The target is a polymerase beta nucleotidyltransferase domain-containing protein from Betaproteobacteria, possibly just one domain of it. Its site centres on the end of a helix and the loop that follows, and the binder is a nanobody.

The target sequence: MIDDGLFDAIKRLREWAQARPHVRRLWVYGSRLKGVQRTDSDIDIAMEIDPVGNDETARDSWGCHRTEWETEMTALVPYEVHLQDYDLTNPTSRVVTYIGCCAALVYQRDDVAGG

The starting nanobody: QVQLQESGGGLVQAGGSLRLSCAASGNTSNINKEGWYRQAPGKERELVASILRDGIINYADSVKGRFTISRDNAKNTVYLQMNSLKPEDTAVYYCAAISLIYDSSGYPPKKAYYYWGQGTQVTVSS

Folding the sequences together gives this model.
């Protein structure tokens, strides 16, 4: 069960994502998903992106912007956001494993679902 | 362009109380979130309490019911009232603020900046 504070935070993160064409999907995962009645200080967010601007790969964009995006998201919610890249092309990604079993999709860009 | 100054730390016996203050100066109109963090020796820094511009508050589970964050906008000051203190609360406490700035055109992206105080020691003796 998502409490009122978590629900509001997710809404704010959706709005953040909607303003950014490179964001494809967001998930909430980790301890907040498993213990929805907990009120700890952190929220784990996974994000899938297209490359930003003229970047060749999403990996390049993450290298340039991860801290910036994490700080922007943390500014909008009462929790500390821990932002992780989600990339199906990376077979060693622990985030992909966690998303497969223990996550909630909270934002998807309209054209991603159509694809 | 934001400076943060903590005060109010010190030594207190278990069960006691302290009130920390964090005075902000400079360009404070863009601050969207303020908070208190703490770091005990050998541990990672953790968020203790946060308050958003619109008044939404969160606490770490370990302090909920004992600590209260509040803000006085006229003084640009955030407080942490710490009651029923335990030896486990011993740490350096840091004030932090995050400003959120839009460009003049109103286009995304937004820019966000962290600002930190220098820290104030809180020691709780048993």

Residues are numbered sequentially along each chain, not by an antibody scheme. Every structure and every effect on binding here is computed, not measured. Each variant is built on the reference, the best design so far, and compared with it.

The binder's K33, in CDR1, hydrogen-bonds to the backbone of target T74, V77 and Y79 and lies against A75 and P78. What happens to predicted binding in the K33H variant? It drops sharply, and no reliable pose emerges. Lysine's long, positive side chain suits the backbone carbonyls exposed where a helix ends, and a shorter, mostly neutral histidine probably cannot reach them all.

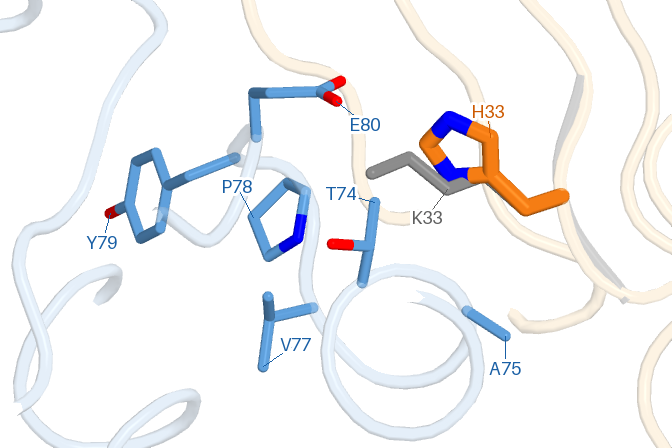
K33H on the earlier pose near target T74, V77 and Y79, with the old side chain gray, the new one orange and target residues blue. The close-ups each come from a single predicted structure, whose polar contacts are dashed; the text follows the consensus of the predictions, so the two can differ.

In CDR2, the binder's L52 rests on target L76, V77 and P78, and its N58 on P78 and Y79, while Y113 in CDR3 grazes T71. After L52G, N58S and Y113K together, how well does this binder bind? Probably far less well, since it has no dependable pose. Stripping leucine from a hydrophobic patch is a plausible cause, but the three substitutions cannot be separated.

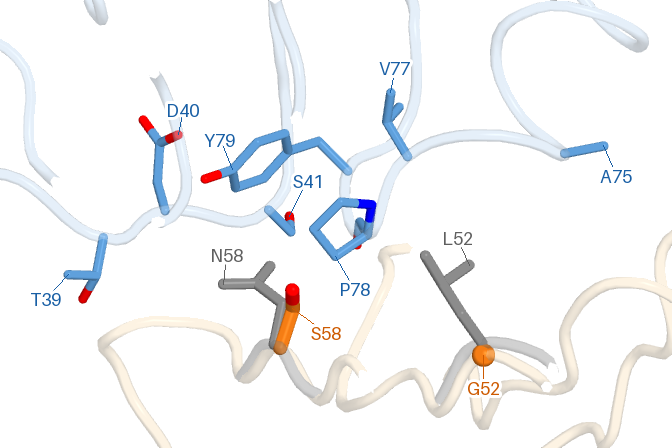
N58S and L52G, laid onto the earlier pose, near target V77, P78 and Y79.

The binder's N58 sits against target P78 and Y79, and its P108, in CDR3, has no lasting contact. Would N58A with P108V be a gain or a loss? A predicted gain, and this becomes the reference. A58 keeps both contacts, and V108 meets target A19. The binder's L47 now touches Y79, and the backbones of its L47 and P109 hydrogen-bond to target S41 and R20 respectively. A smaller residue at 58 may let the surfaces settle closer, though either substitution could be responsible.

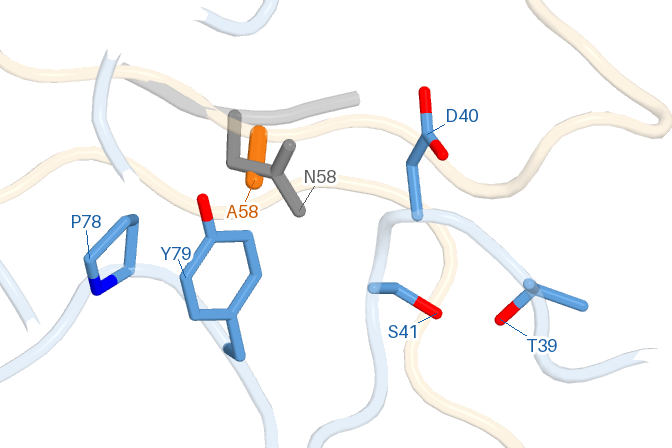
N58A beside target P78 and Y79, with T39, D40 and S41.

The binder's Y59, in CDR2, brushes target D40 and S41, and its A112, in CDR3, lies against T71 and E72. What happens to binding in the variant with Y59H and A112V? It likely falls a long way. H59 has no stable contact, while V112 keeps its neighbours. The binder's I56 picks up target D8, but I98 loses T74 and Y114 loses its hydrogen bond to E80. Branched valine may push CDR3 off the helix, although Y59H could share the blame.

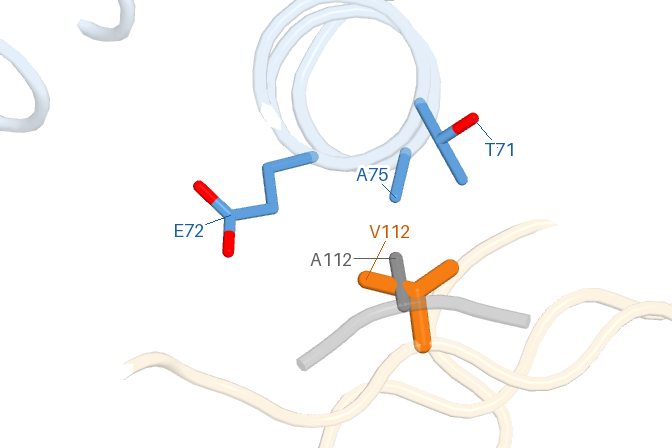
A112V against target T71, E72 and A75.

Take the binder's A112 alone, its methyl group against target T71 and E72. After A112L, how well does this binder bind? Probably much less well, with no trustworthy pose. Together with the valine variant, this suggests that there is room here for only a small side chain.

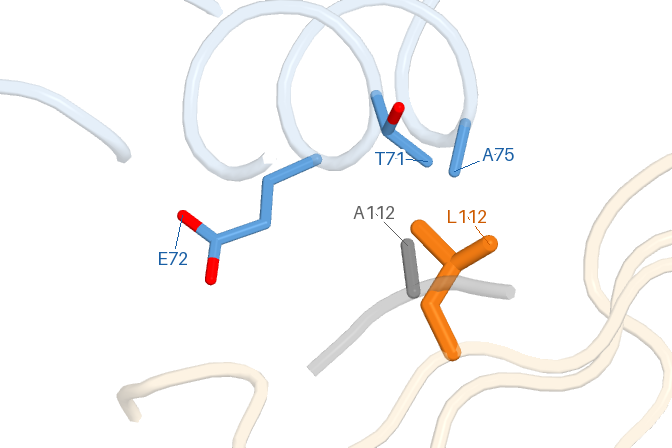
A112L with target T71, E72 and A75.

The binder's Y59 only skims target D40 and S41. Would Y59F be a gain or a loss? Neither, by the prediction, so the reference stands. Phenylalanine makes the same glancing contacts, and the tyrosine hydroxyl appears to contribute little.

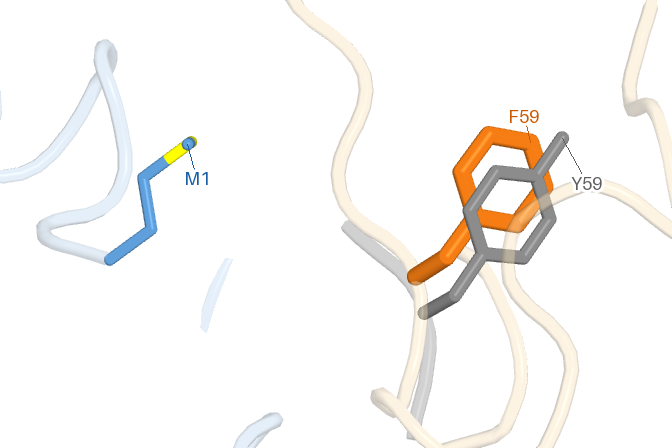
Y59F, with target M1.

The binder's I98, in CDR3, presses on target T74 and A75. What happens to binding in the I98H variant? It likely goes down. Histidine touches the same two residues, but a flat, polar ring probably fits their methyl groups less well than isoleucine does.

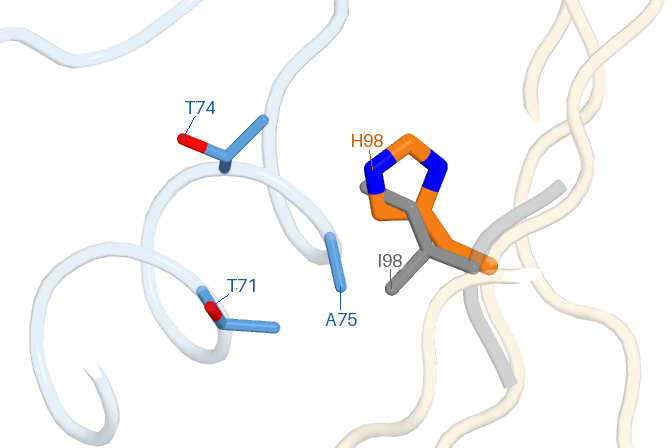
I98H facing target T71, T74 and A75.

The binder's Y114, in CDR3, leans on target T71 and hydrogen-bonds to E80. After Y114R, how well does this binder bind? Probably better than before, and the variant becomes the reference. R114 forms a salt bridge with E80. Pairing opposite charges seems to outweigh losing both the T71 contact and one between the binder's L100 and target L76.

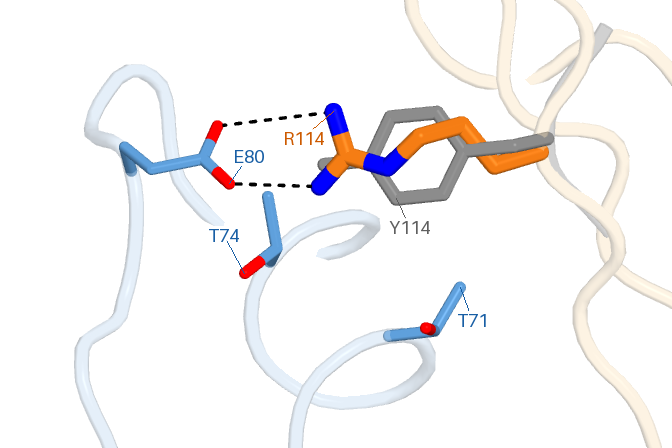
Y114R with target E80, T71 and T74.

The binder's L100, also in CDR3, covers target A75. Would L100K be a gain or a loss? A predicted loss. Lysine still reaches A75, but it brings a charge to a nonpolar spot and gains no salt bridge, which may explain the cost.

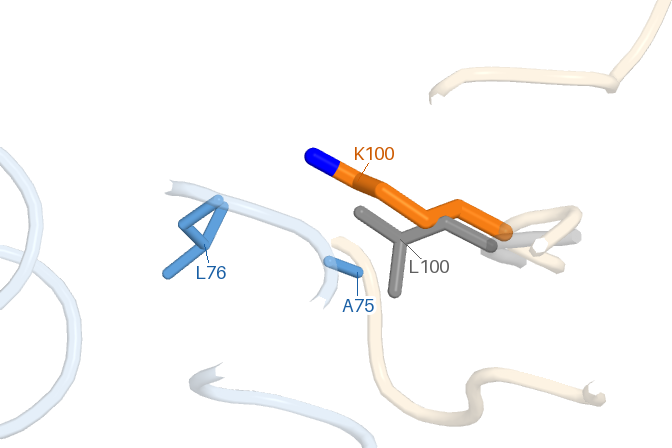
L100K next to target A75 and L76.

The binder's I56, in CDR2, touches target P78, and its V108 touches A19. Its P109 rests on L76 and hydrogen-bonds through its backbone to R20. What happens to binding in the variant with I56T, V108P and P109Y? It likely goes up, and all three are carried into the reference. T56 stays on P78, and the restored P108 has no regular partner. Y109 lies against A19 and R20 and hydrogen-bonds to the A19 backbone. Its broad ring could be the source of the gain, but this variant does not isolate it.

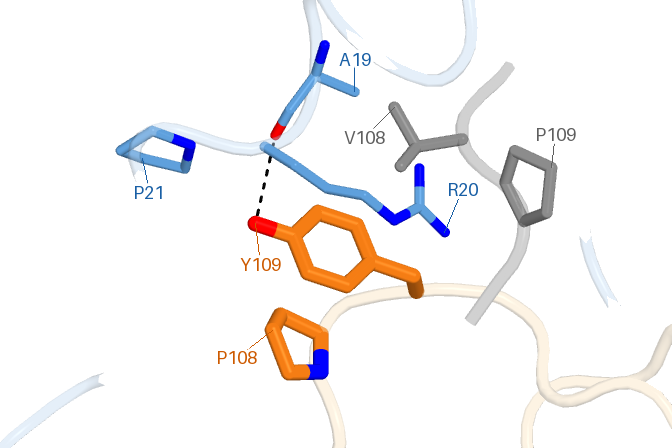
P109Y and V108P near target A19, R20 and P21, with the old binder laid onto the new pose.

In this reference, the binder's I98 contacts target T71, T74 and A75. After I98E, how well does this binder bind? Probably far less well, and no credible pose is found. Glutamate would bury a negative charge against methyl groups, on an already acidic part of the target. As with histidine, polarity seems poorly suited to this position.

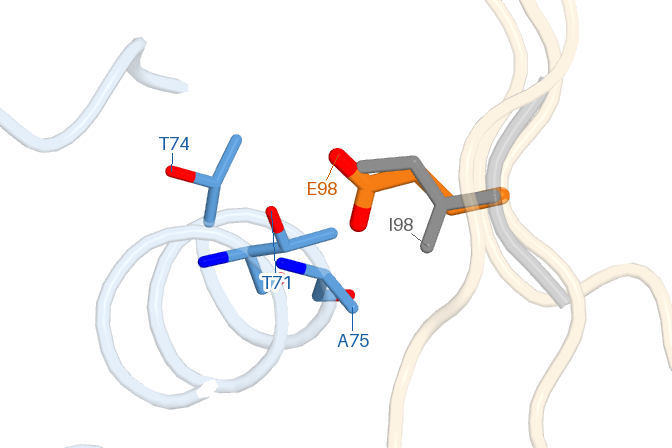
I98E, laid onto the earlier pose, with target T71, T74 and A75.

The binder's S50, in CDR2, hydrogen-bonds to the backbone of target P78. Would S50M be a gain or a loss? The prediction is a loss. Methionine lies against P78 without that bond. The binder's K111 gains a salt bridge to target E68, but K33 loses its contact with P78, and L47 loses its hydrogen bond to S41 and its contact with Y79. The extra bulk probably wedges the surfaces apart.

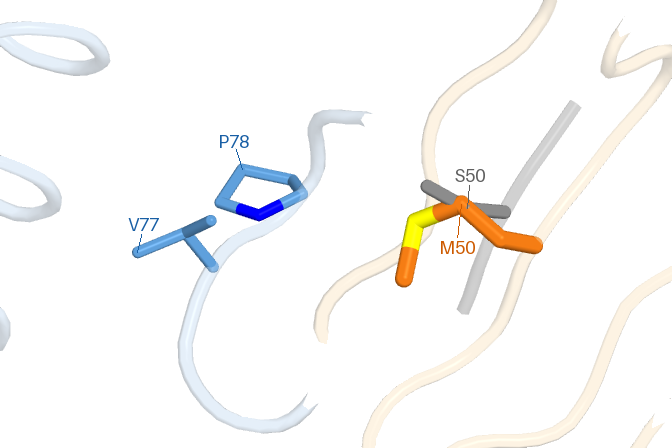
S50M beside target V77 and P78.

The binder's D54, in CDR2, forms a salt bridge with target R12. What happens to binding in the D54L variant? It likely drops steeply. The nanobody adopts a different pose, with L54 touching target E56 and hydrogen-bonding to it through its own backbone. The original charge pair may therefore help fix the binder's orientation.

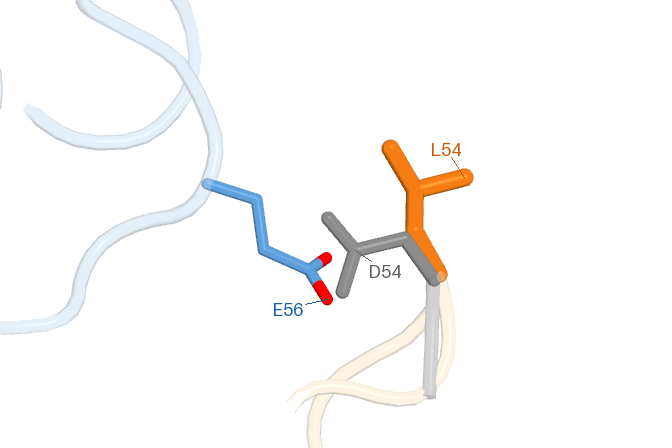
D54L with target E56, the old binder laid onto the new pose.

The binder's Y109 lies across target A19 and R20 and hydrogen-bonds to the A19 backbone. After Y109L, how well does this binder bind? Probably about as well as before, so tyrosine stays. Leucine keeps both contacts without the hydrogen bond, which suggests that covering this patch matters more than the hydroxyl does.

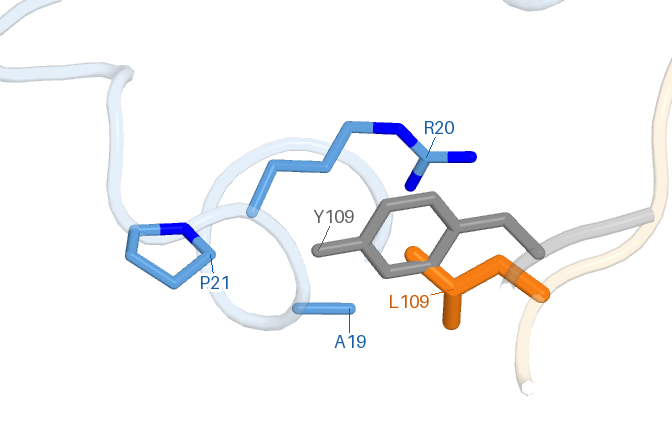
Y109L near target A19, R20 and P21.

The binder's A58 meets target P78 and Y79, its P108 has no settled contact, and its Y109 covers A19 and R20. Would A58N, P108Y and Y109P together be a gain or a loss? A predicted loss. N58 keeps the same neighbours, Y108 reaches A19, and P109 has only a backbone hydrogen bond to R20. A ring at 108 may be a poor replacement for one at 109, or asparagine may fit less well at 58, and this variant cannot tell us which.

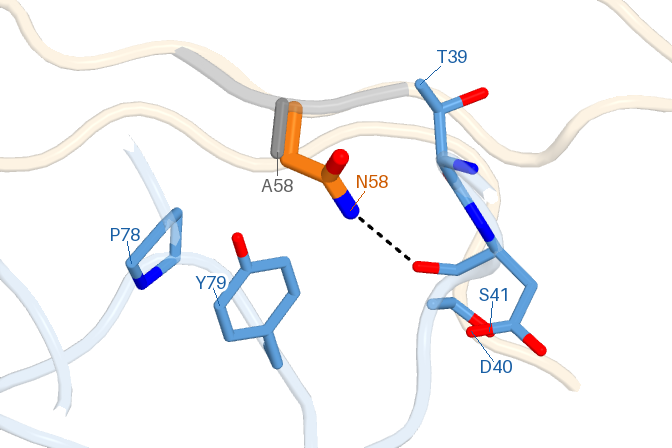
A58N with target P78, Y79 and the T39 to S41 loop.

The binder's K111, in CDR3, makes only faint contact with target E68 and E72. What happens to binding in the K111R variant? It likely stays put, and so does the reference. Arginine does form a salt bridge with E68, but perhaps the pair is too exposed to water to add much.

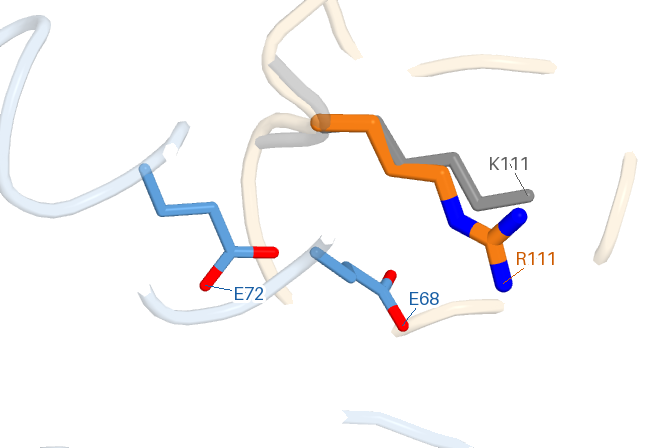
K111R with target E68 and E72.

The binder's N32, in CDR1, hydrogen-bonds to the backbone of target A75, and its S50 to that of P78. After N32Q and S50G, how well does this binder bind? Probably about as well, and neither is kept. Both bonds give way to marginal contacts, while the binder's L52 gains a contact with target L76. The bonds seem dispensable, unless that contact compensates, so methionine's trouble at 50 was more likely its size.

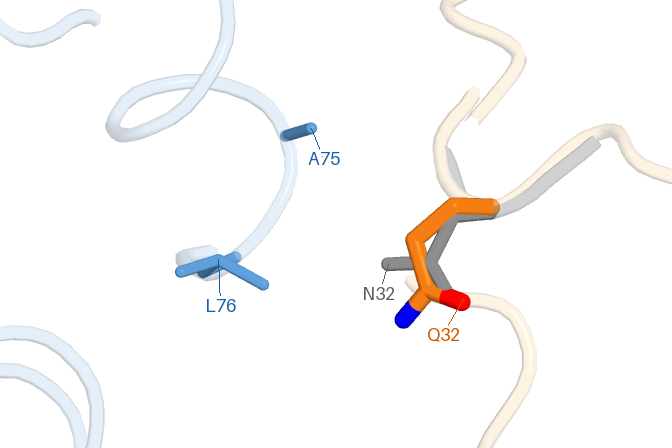
N32Q near target A75 and L76.

The binder's T56 sits on target P78. Would T56I be a gain or a loss? Neither is predicted, and threonine remains. Isoleucine touches P78 too, and the binder's L52 picks up target L76. Either branched residue seems to serve, so the earlier three-substitution gain probably came from positions 108 and 109.

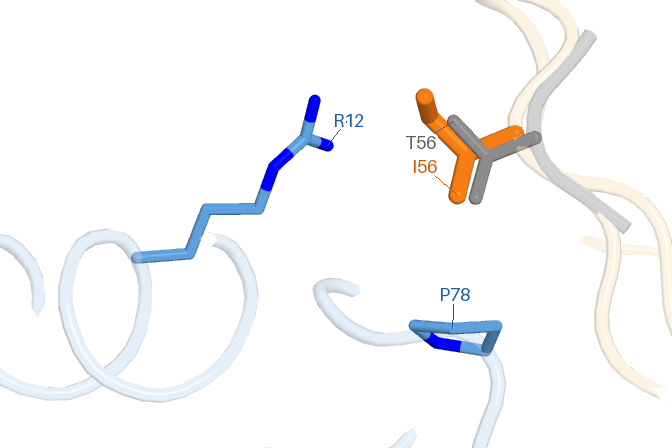
T56I with target P78 and R12.

The best design overall carries I56T, N58A, P109Y and Y114R. It is predicted to bind far better than the starting nanobody, and its modelled interface is a confident one.

Its sequence: QVQLQESGGGLVQAGGSLRLSCAASGNTSNINKEGWYRQAPGKERELVASILRDGTIAYADSVKGRFTISRDNAKNTVYLQMNSLKPEDTAVYYCAAISLIYDSSGYPYKKAYRYWGQGTQVTVSS

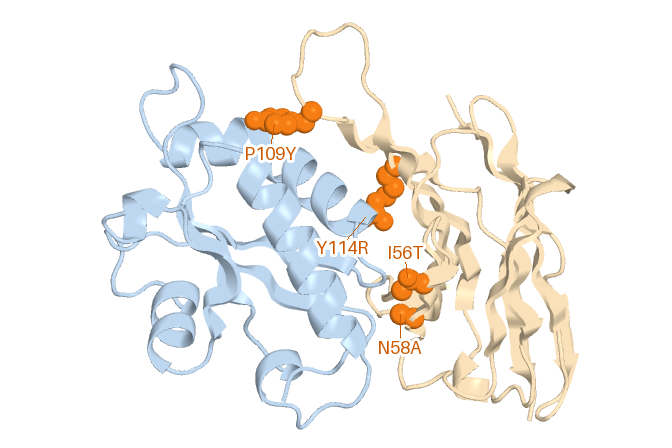
The final complex, with the target pale blue, the binder pale orange and the side chains that differ from the start as orange spheres.

So what does this target want from a binder? The predictions favor a lysine at binder position 33, reaching the backbone of target T74, V77 and Y79, with a charge pair on either side: binder D54 with target R12, and binder R114 with target E80. Along the target helix, they favor nonpolar side chains at binder 98 and 100 and an alanine at 112. Around target P78, they favor small residues at binder 50 and, less certainly, 58, along with the leucine at 52, which is never tested alone. At binder 109, tyrosine or leucine can cover target A19 and R20.

The conservative substitutions tried at binder 32, 56, 59 and 111 make little predicted difference. What the predictions discourage is bulk at 50 or 112, polar or charged side chains at 98 or 100, and giving up the charge at 33 or 54.